The starting design was a nanobody modelled against the abasic site processing protein from Burkholderiales.

Target sequence: MRSTGFSGLGRGRHTHGLILVDAFYENVAGPDGKNIVLEFRPDPPQTLLVACVWSHWRASKPGEQDLLSFAIITDDPPPEIAEAGHDRCPVAIKQENIDAWLNPEPRNLDASDAILEDKLRPYYVHRLAP

Starting binder sequence: QVQLQESGGGLVQAGGSLRLSCTTSGFSVSRAAVSWFRQAPGEEREFVGAIRRKSGNTYYADSVKGRFTISRDNAKNTFYLQMNSLKTEDTAVYYCAAALVDLAHLGLEGNYDYWGQGTQVTVSS

Here is the predicted structure of the unmutated complex.
Amino acid sequence: MRSTGFSGLGRGRHTHGLILVDAFYENVAGPDGKNIVLEFRPDPPQTLLVACVWSHWRASKPGEQDLLSFAIITDDPPPEIAEAGHDRCPVAIKQENIDAWLNPEPRNLDASDAILEDKLRPYYVHRLAP
Amino acid sequence: QVQLQESGGGLVQAGGSLRLSCTTSGFSVSRAAVSWFRQAPGEEREFVGAIRRKSGNTYYADSVKGRFTISRDNAKNTFYLQMNSLKTEDTAVYYCAAALVDLAHLGLEGNYDYWGQGTQVTVSS
Repeated sequence: MRSTGFSGLGRGRHTHGLILVDAFYENVAGPDGKNIVLEFRPDPPQTLLVACVWSHWRASKPGEQDLLSFAIITDDPPPEIAEAGHDRCPVAIKQENIDAWLNPEPRNLDASDAILEDKLRPYYVHRLAP
Repeated sequence: QVQLQESGGGLVQAGGSLRLSCTTSGFSVSRAAVSWFRQAPGEEREFVGAIRRKSGNTYYADSVKGRFTISRDNAKNTFYLQMNSLKTEDTAVYYCAAALVDLAHLGLEGNYDYWGQGTQVTVSS
């Protein structure tokens, strides 16, 4: 049965998360306009803590399992990623902001936004994905 | 409390134009990524287009590229969907949806926390 609306489902509170990332992969247009996949990584190499959000969807019917979903938070790309042809970049969280990111004030969206603006900014290099 | 309200739907002849509005309250429009979705009777809801919160870059489904334009007006706390060269297959209920962070996959319904009630667009031949 196809969904006829989205208003009937309950949605849990979004929870902040972090994902450990050594490299990330993006589709871009190659020199001939064909899609290619680039591997981006920090230089010098480091493991990034990338911001994400996740949601816990409560089951609305007996016997149904709760759902857990998450999404990567992105921002505008730095110049080296933009020049490679990609229009967004995962947000790496600075070590000093980890606790505040994982323990947000529930109604203080400005504090969370400030953490995302105060992102870790490594230099990214790329290559064709293996 | 965050709320979205669509308006501007109605009946229009094929080839015509219509502008939908999504007025927001409880947050500044400059802090939101907004997407438009639509649902025709008996069909699944489909992505129409989106605007990212910081860059303001817009993205569109192939079926509407070149005909539809998303914009925002911070002074009016409103997002718009300008629909030109309308076709009968554009007939649907149109929904705006918002997220207060930019997420990697703009076309996924589950990425949006706030939704309007929808506005009907009917395109007659």

All structures were computed, and every change in binding was predicted rather than measured. Residues are numbered sequentially along each chain, not by an antibody scheme.

The binder's CDR3 lay along target Ala71 to Thr74. Its Asp102 and Ala104 made backbone-to-backbone hydrogen bonds with target Thr74 and Ile72, while its Val101 and Leu103 covered target Ile73. Further along, binder Gly110, Tyr112, Asp113 and Trp115 met the target around Phe6, Arg11 and His14. From CDR1 and CDR2, Arg31, Arg53 and Lys54 formed salt bridges with an acidic patch of target Asp75, Asp110, Asp113 and Glu117. Each candidate was made by mutating the best binder so far, called the parent.

## Candidate 1: Ser55Glu and Leu103Ile

Ser55Glu in CDR2 and Leu103Ile in CDR3 together gave a poorer predicted binder. Binder Ser55 had only grazed target Asp76, and Leu103 had rested against target Ala71 and Ile73. The candidate could not be placed reliably. Charge repulsion at Asp76 or a less suitable hydrophobic shape could have been responsible.

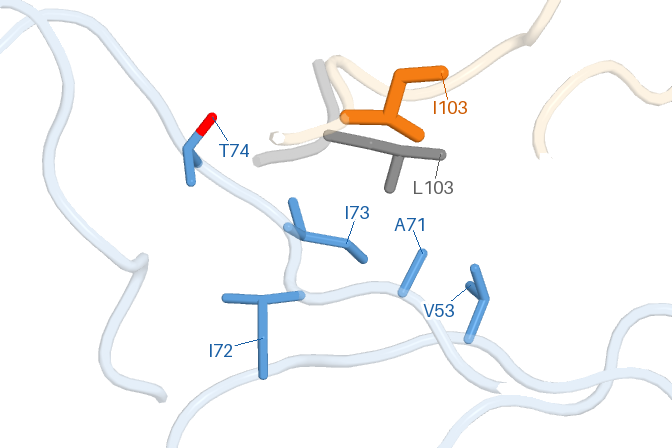
Leu103Ile near target Ala71 and Ile73, with the old side chain gray, the new one orange and target residues blue. The close-ups each come from a single predicted structure, whose polar contacts are dashed; the description keeps to bonds found in a majority of the models.

## Candidate 2: Lys54Glu

With Lys54Glu, the design was predicted to bind far more weakly. The CDR2 lysine had formed salt bridges with target Asp75 and Glu117, despite the nearby positive charge of target Lys119. No dependable complex emerged, but glutamate probably turned attraction to those acids into repulsion.

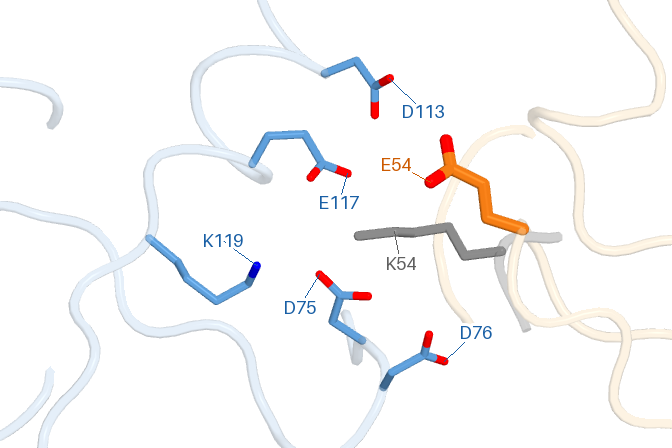
Lys54Glu laid onto the parent's pose, with target Asp75, Glu117 and Lys119.

## Candidate 3: Arg52Gly and Arg53Asn

The CDR2 pair Arg52Gly and Arg53Asn weakened predicted binding. Binder Arg52 had hydrogen-bonded to target Thr74 and lain against target Arg88, although both are positive. Binder Arg53 had paired with target Asp113. The new arrangement was uncertain, but two shorter, neutral residues were unlikely to preserve those interactions.

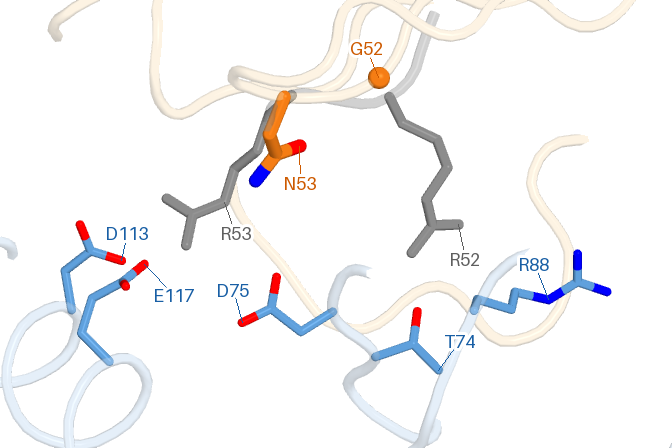
Arg52Gly and Arg53Asn laid onto the parent's pose, with target Thr74, Arg88 and Asp113.

## Candidate 4: Val101Asp and Asp102Arg

Combining Val101Asp and Asp102Arg in CDR3 produced a much poorer predicted binder. The valine had touched target Ile73, and the original aspartate had paired its backbone with target Thr74. With no trustworthy pose, the cause could only be inferred: a charge against isoleucine is unfavorable, and a bulky arginine may have disturbed the pairing.

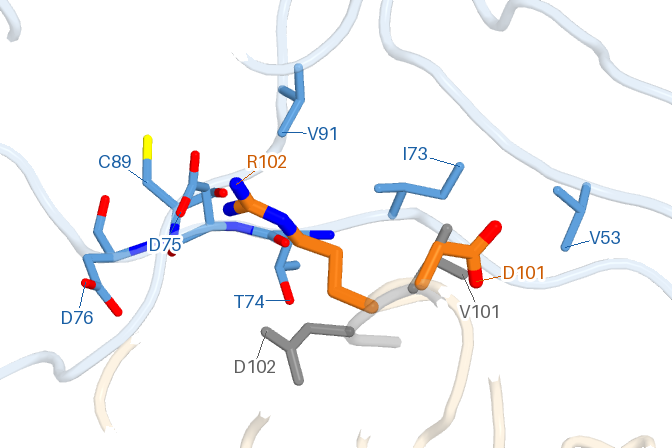
Val101Asp and Asp102Arg laid onto the parent's pose, with target Ile73, Thr74 and Asp75.

## Candidate 5: Tyr112Met

Tyr112Met was predicted to bind more tightly and became the parent. The CDR3 tyrosine had made a backbone hydrogen bond to target Arg11, whereas methionine merely brushed target Trp57. Binder Trp115 also lost its contact with target Phe6. These contacts did not explain the gain.

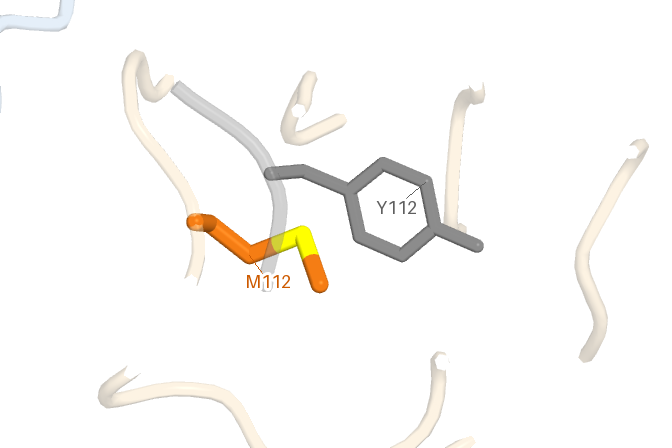
Tyr112Met, with no target residue close enough to be drawn.

## Candidate 6: Tyr114Glu

Adding Tyr114Glu made a poorer predicted binder than the Met112 parent. Neither residue at this CDR3 position kept a consistent contact with the target, so the interface offered no explanation. The tyrosine may have supported the loop itself.

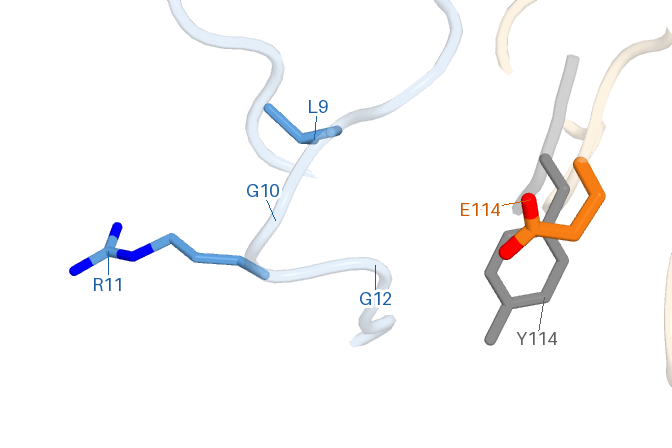
Tyr114Glu with target Leu9, Gly10, Arg11 and Gly12.

## Candidate 7: Leu103Pro

Predicted binding fell sharply with Leu103Pro. In this parent the leucine sat against target Ala71, but the proline candidate found no convincing placement. Proline has less hydrophobic reach and restricts the backbone, which probably mattered between two binder residues paired with the target's main chain.

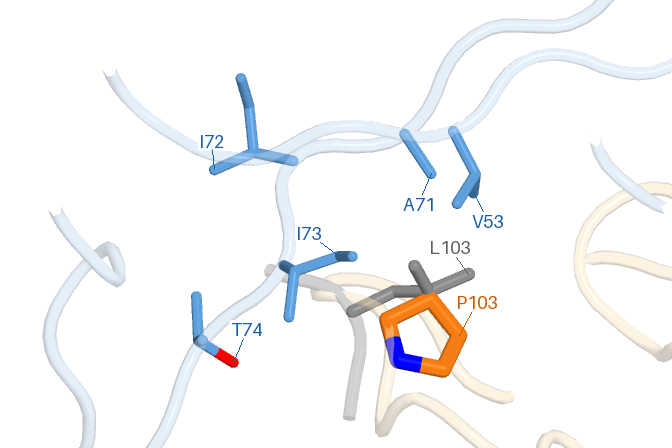
Leu103Pro with target Val53, Ala71 and Ile73.

## Candidate 8: Tyr59Ser and Ala104Asp

The candidate carrying Tyr59Ser in CDR2 and Ala104Asp in CDR3 was predicted to bind more weakly. Serine lost the tyrosine's hydrogen bond and packing with target Asp87. Binder Asp104 kept alanine's contacts with target Ile72 and Arg88, touched Thr74 and added a salt bridge to Arg88, but it also approached the negative target Glu26. The pose shifted, and binder Arg52 no longer leaned on Arg88. The new salt bridge apparently failed to offset the combined costs.

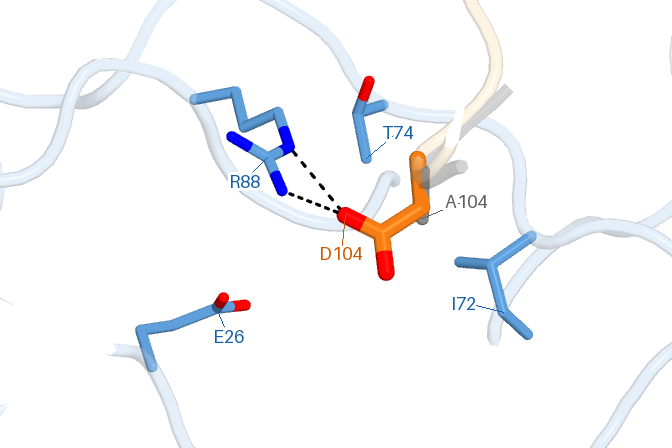
Ala104Asp with target Glu26, Ile72, Thr74 and Arg88.

## Candidate 9: Lys54Val and Asp113Ser

Lys54Val with Asp113Ser was a far poorer predicted binder. Valine could not supply the lysine's salt bridges to target Asp75 and Glu117, and in CDR3 the aspartate that hydrogen-bonded to target His14 was gone. The complex was not modelled reliably. Losing the positive charge was a plausible cause, though the two mutations were not separated.

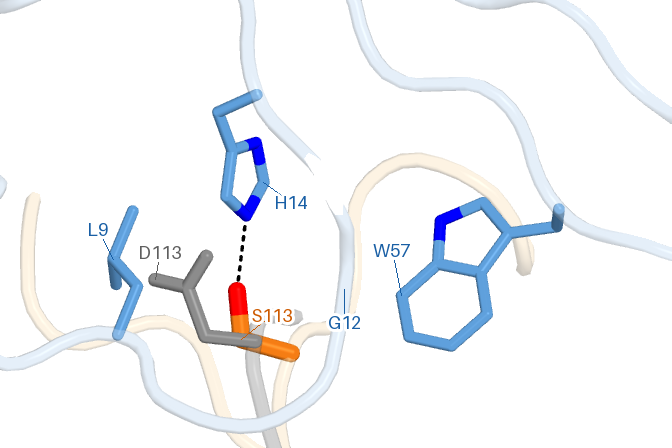
Binder Asp113Ser with target Leu9, His14 and Trp57.

## Candidate 10: Asp102Tyr and Asn111Tyr

Two CDR3 mutations, Asp102Tyr and Asn111Tyr, led to much weaker predicted binding. In the parent, Asp102 paired with the backbone of target Thr74, while Asn111 hydrogen-bonded to target Ser69 and touched Ala71. No clear pose resulted. Either aromatic ring might have crowded this close approach to the target strand.

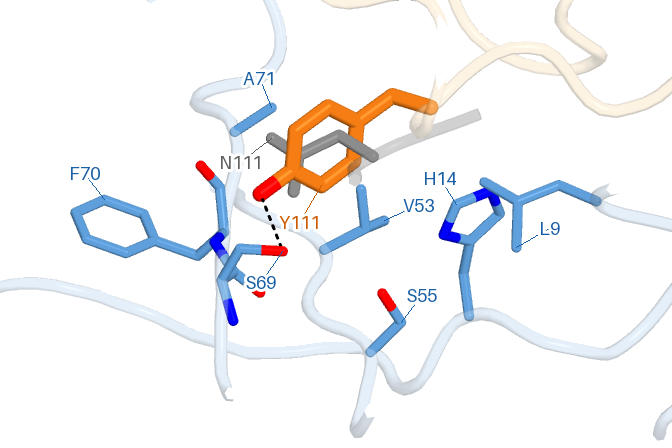
Asn111Tyr with target Ser55, Ser69, Phe70 and Ala71.

## Candidate 11: Asp102Pro and Tyr114Phe

Asp102Pro and Tyr114Phe yielded a far poorer predicted binder. Its placement was uncertain, but proline lacks an amide hydrogen and could have disrupted the backbone pairing with target Thr74. Binder Tyr114 had no lasting target contact, although an effect from losing its hydroxyl could not be excluded.

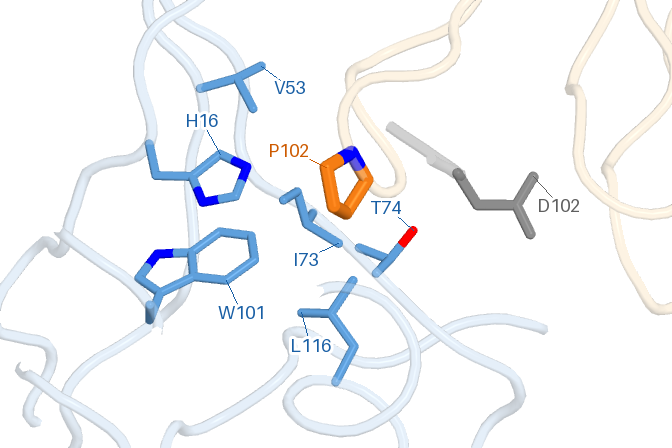
Asp102Pro laid onto the parent's pose, with target Ile73 and Thr74.

## Candidate 12: Leu103Ile

On its own, Leu103Ile was predicted to bind more weakly than the parent. Isoleucine still reached target Ala71, but binder Arg52 lost its packing against target Arg88. Because the two side chains are isomers, the result suggested that shape mattered here, with branching next to the backbone fitting less well.

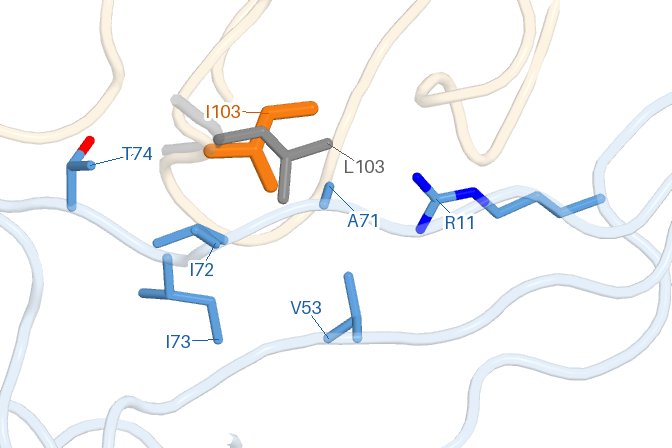
Leu103Ile with target Val53, Ala71 and Ile73.

## Candidate 13: Lys54Phe

Lys54Phe greatly weakened predicted binding. The candidate had no credible pose, and a phenyl ring could not replace the salt bridges to target Asp75 and Glu117. Candidates with acidic, aliphatic and aromatic residues here had now all fared badly, pointing to a need for positive charge.

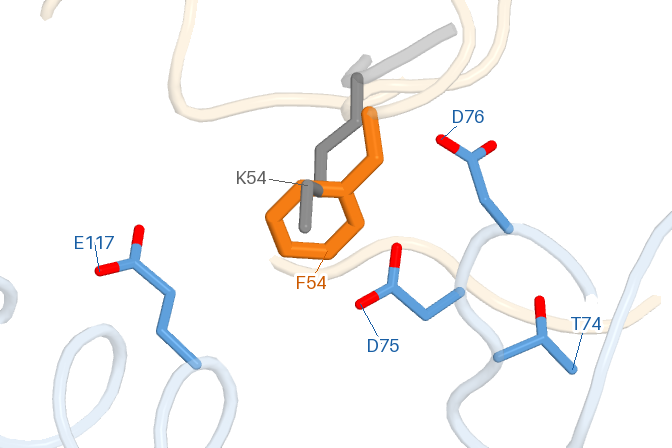
Lys54Phe with target Asp75, Asp76 and Glu117.

## Candidate 14: Asn111Ser and Asp113Glu

Together, Asn111Ser and Asp113Glu made a better predicted binder, and both joined Met112 in the new parent. Binder residue 111 exchanged its contacts with target Ser69 and Ala71 for a backbone hydrogen bond to target His14. Binder Glu113 lay against that histidine, where aspartate had hydrogen-bonded to it. The rearrangement around His14 may have helped, but neither mutation could be credited alone.

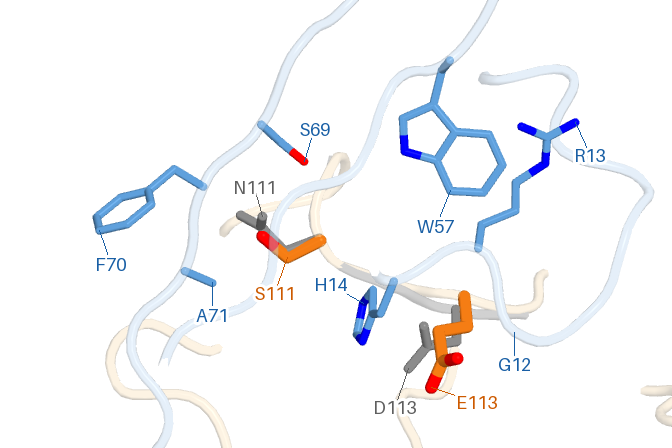
Binder Asn111Ser and Asp113Glu with target His14, Ser69 and Ala71.

## Candidate 15: Gly110Leu and Ser111Asn

Gly110Leu, combined with the reversion Ser111Asn, was predicted to bind more tightly, and both were carried forward. Glycine had offered only backbone hydrogen bonds, to target Trp57 and Ser69. Leucine nestled against target Phe6, Trp57 and Ser69, with backbone hydrogen bonds to target Ser55 and Trp57. The restored asparagine contacted target Val53, Phe70 and Ala71 and hydrogen-bonded to target Ser55 and Ser69.

The pose shifted, bringing binder Leu103 against target Val53 and Ile73. Hydrogen bonds from binder Tyr59 to target Asp87 and from binder Ala104 to target Arg88 were lost. Fuller coverage of the target's strands probably outweighed those losses.

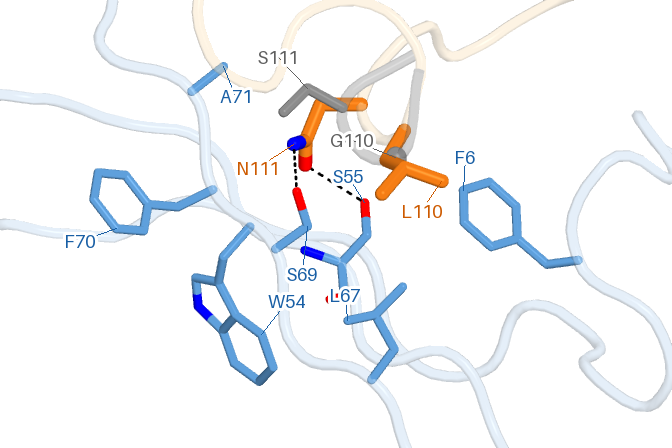
Gly110Leu and Ser111Asn with target Phe6, Ser55, Ser69 and Phe70.

## Candidate 16: Arg31Tyr and Leu100Thr

Arg31Tyr in CDR1 and Leu100Thr in CDR3 gave a poorer predicted binder. Arginine's salt bridges to target Asp110 and Asp113 gave way to a hydrogen bond with Asp110. Threonine still touched target Leu109, though it is smaller and more polar than leucine. Binder Leu110 and Asn111 also lost hydrogen bonding to target Ser55 that involved backbone atoms. Reduced charge pairing and poorer hydrophobic contact may both have contributed.

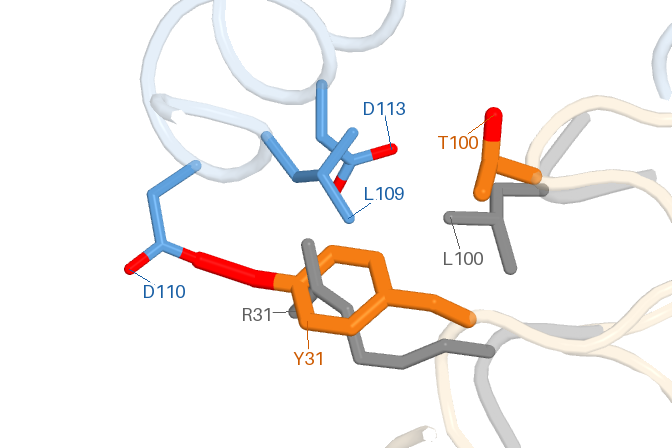
Arg31Tyr and Leu100Thr with target Leu109, Asp110 and Asp113.

## The final design

Candidate 15 was the best overall and was predicted to bind far more tightly than the starting design, in a confidently modelled complex. It carried Gly110Leu, Tyr112Met and Asp113Glu, with position 111 back at asparagine.

Final binder sequence: QVQLQESGGGLVQAGGSLRLSCTTSGFSVSRAAVSWFRQAPGEEREFVGAIRRKSGNTYYADSVKGRFTISRDNAKNTFYLQMNSLKTEDTAVYYCAAALVDLAHLGLELNMEYWGQGTQVTVSS

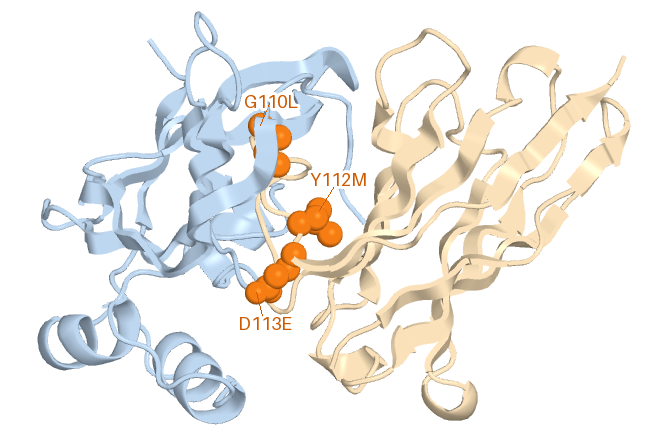
The final complex, with the target pale blue, the binder pale orange and side chains that differ from the start as orange spheres.

## What the target wanted

The predictions favored a CDR3 that paired its backbone with target Ile72 and Thr74 through Ala104 and Asp102. Hydrophobic side chains flanked that pairing: binder Leu100 on target Leu109, Val101 on target Ile73, and Leu103 across target Val53, Ala71 and Ile73. They also favored positive residues facing the target's acidic patch. The evidence was clearest for binder Lys54, since Arg31, Arg52 and Arg53 were changed only in double mutants.

The predicted gains all came from binder positions 110 to 113. The preferred combination placed leucine against target Phe6 and Trp57, asparagine by target Ser55 and Ser69, methionine at 112, and glutamate against target His14.

The predictions disfavored removing the binder's positive charge at 54, proline or isoleucine at 103, and glutamate at 114. Double mutants also cautioned, less directly, against acids at 101 or 104, proline or bulky residues at 102, and tyrosine at 111.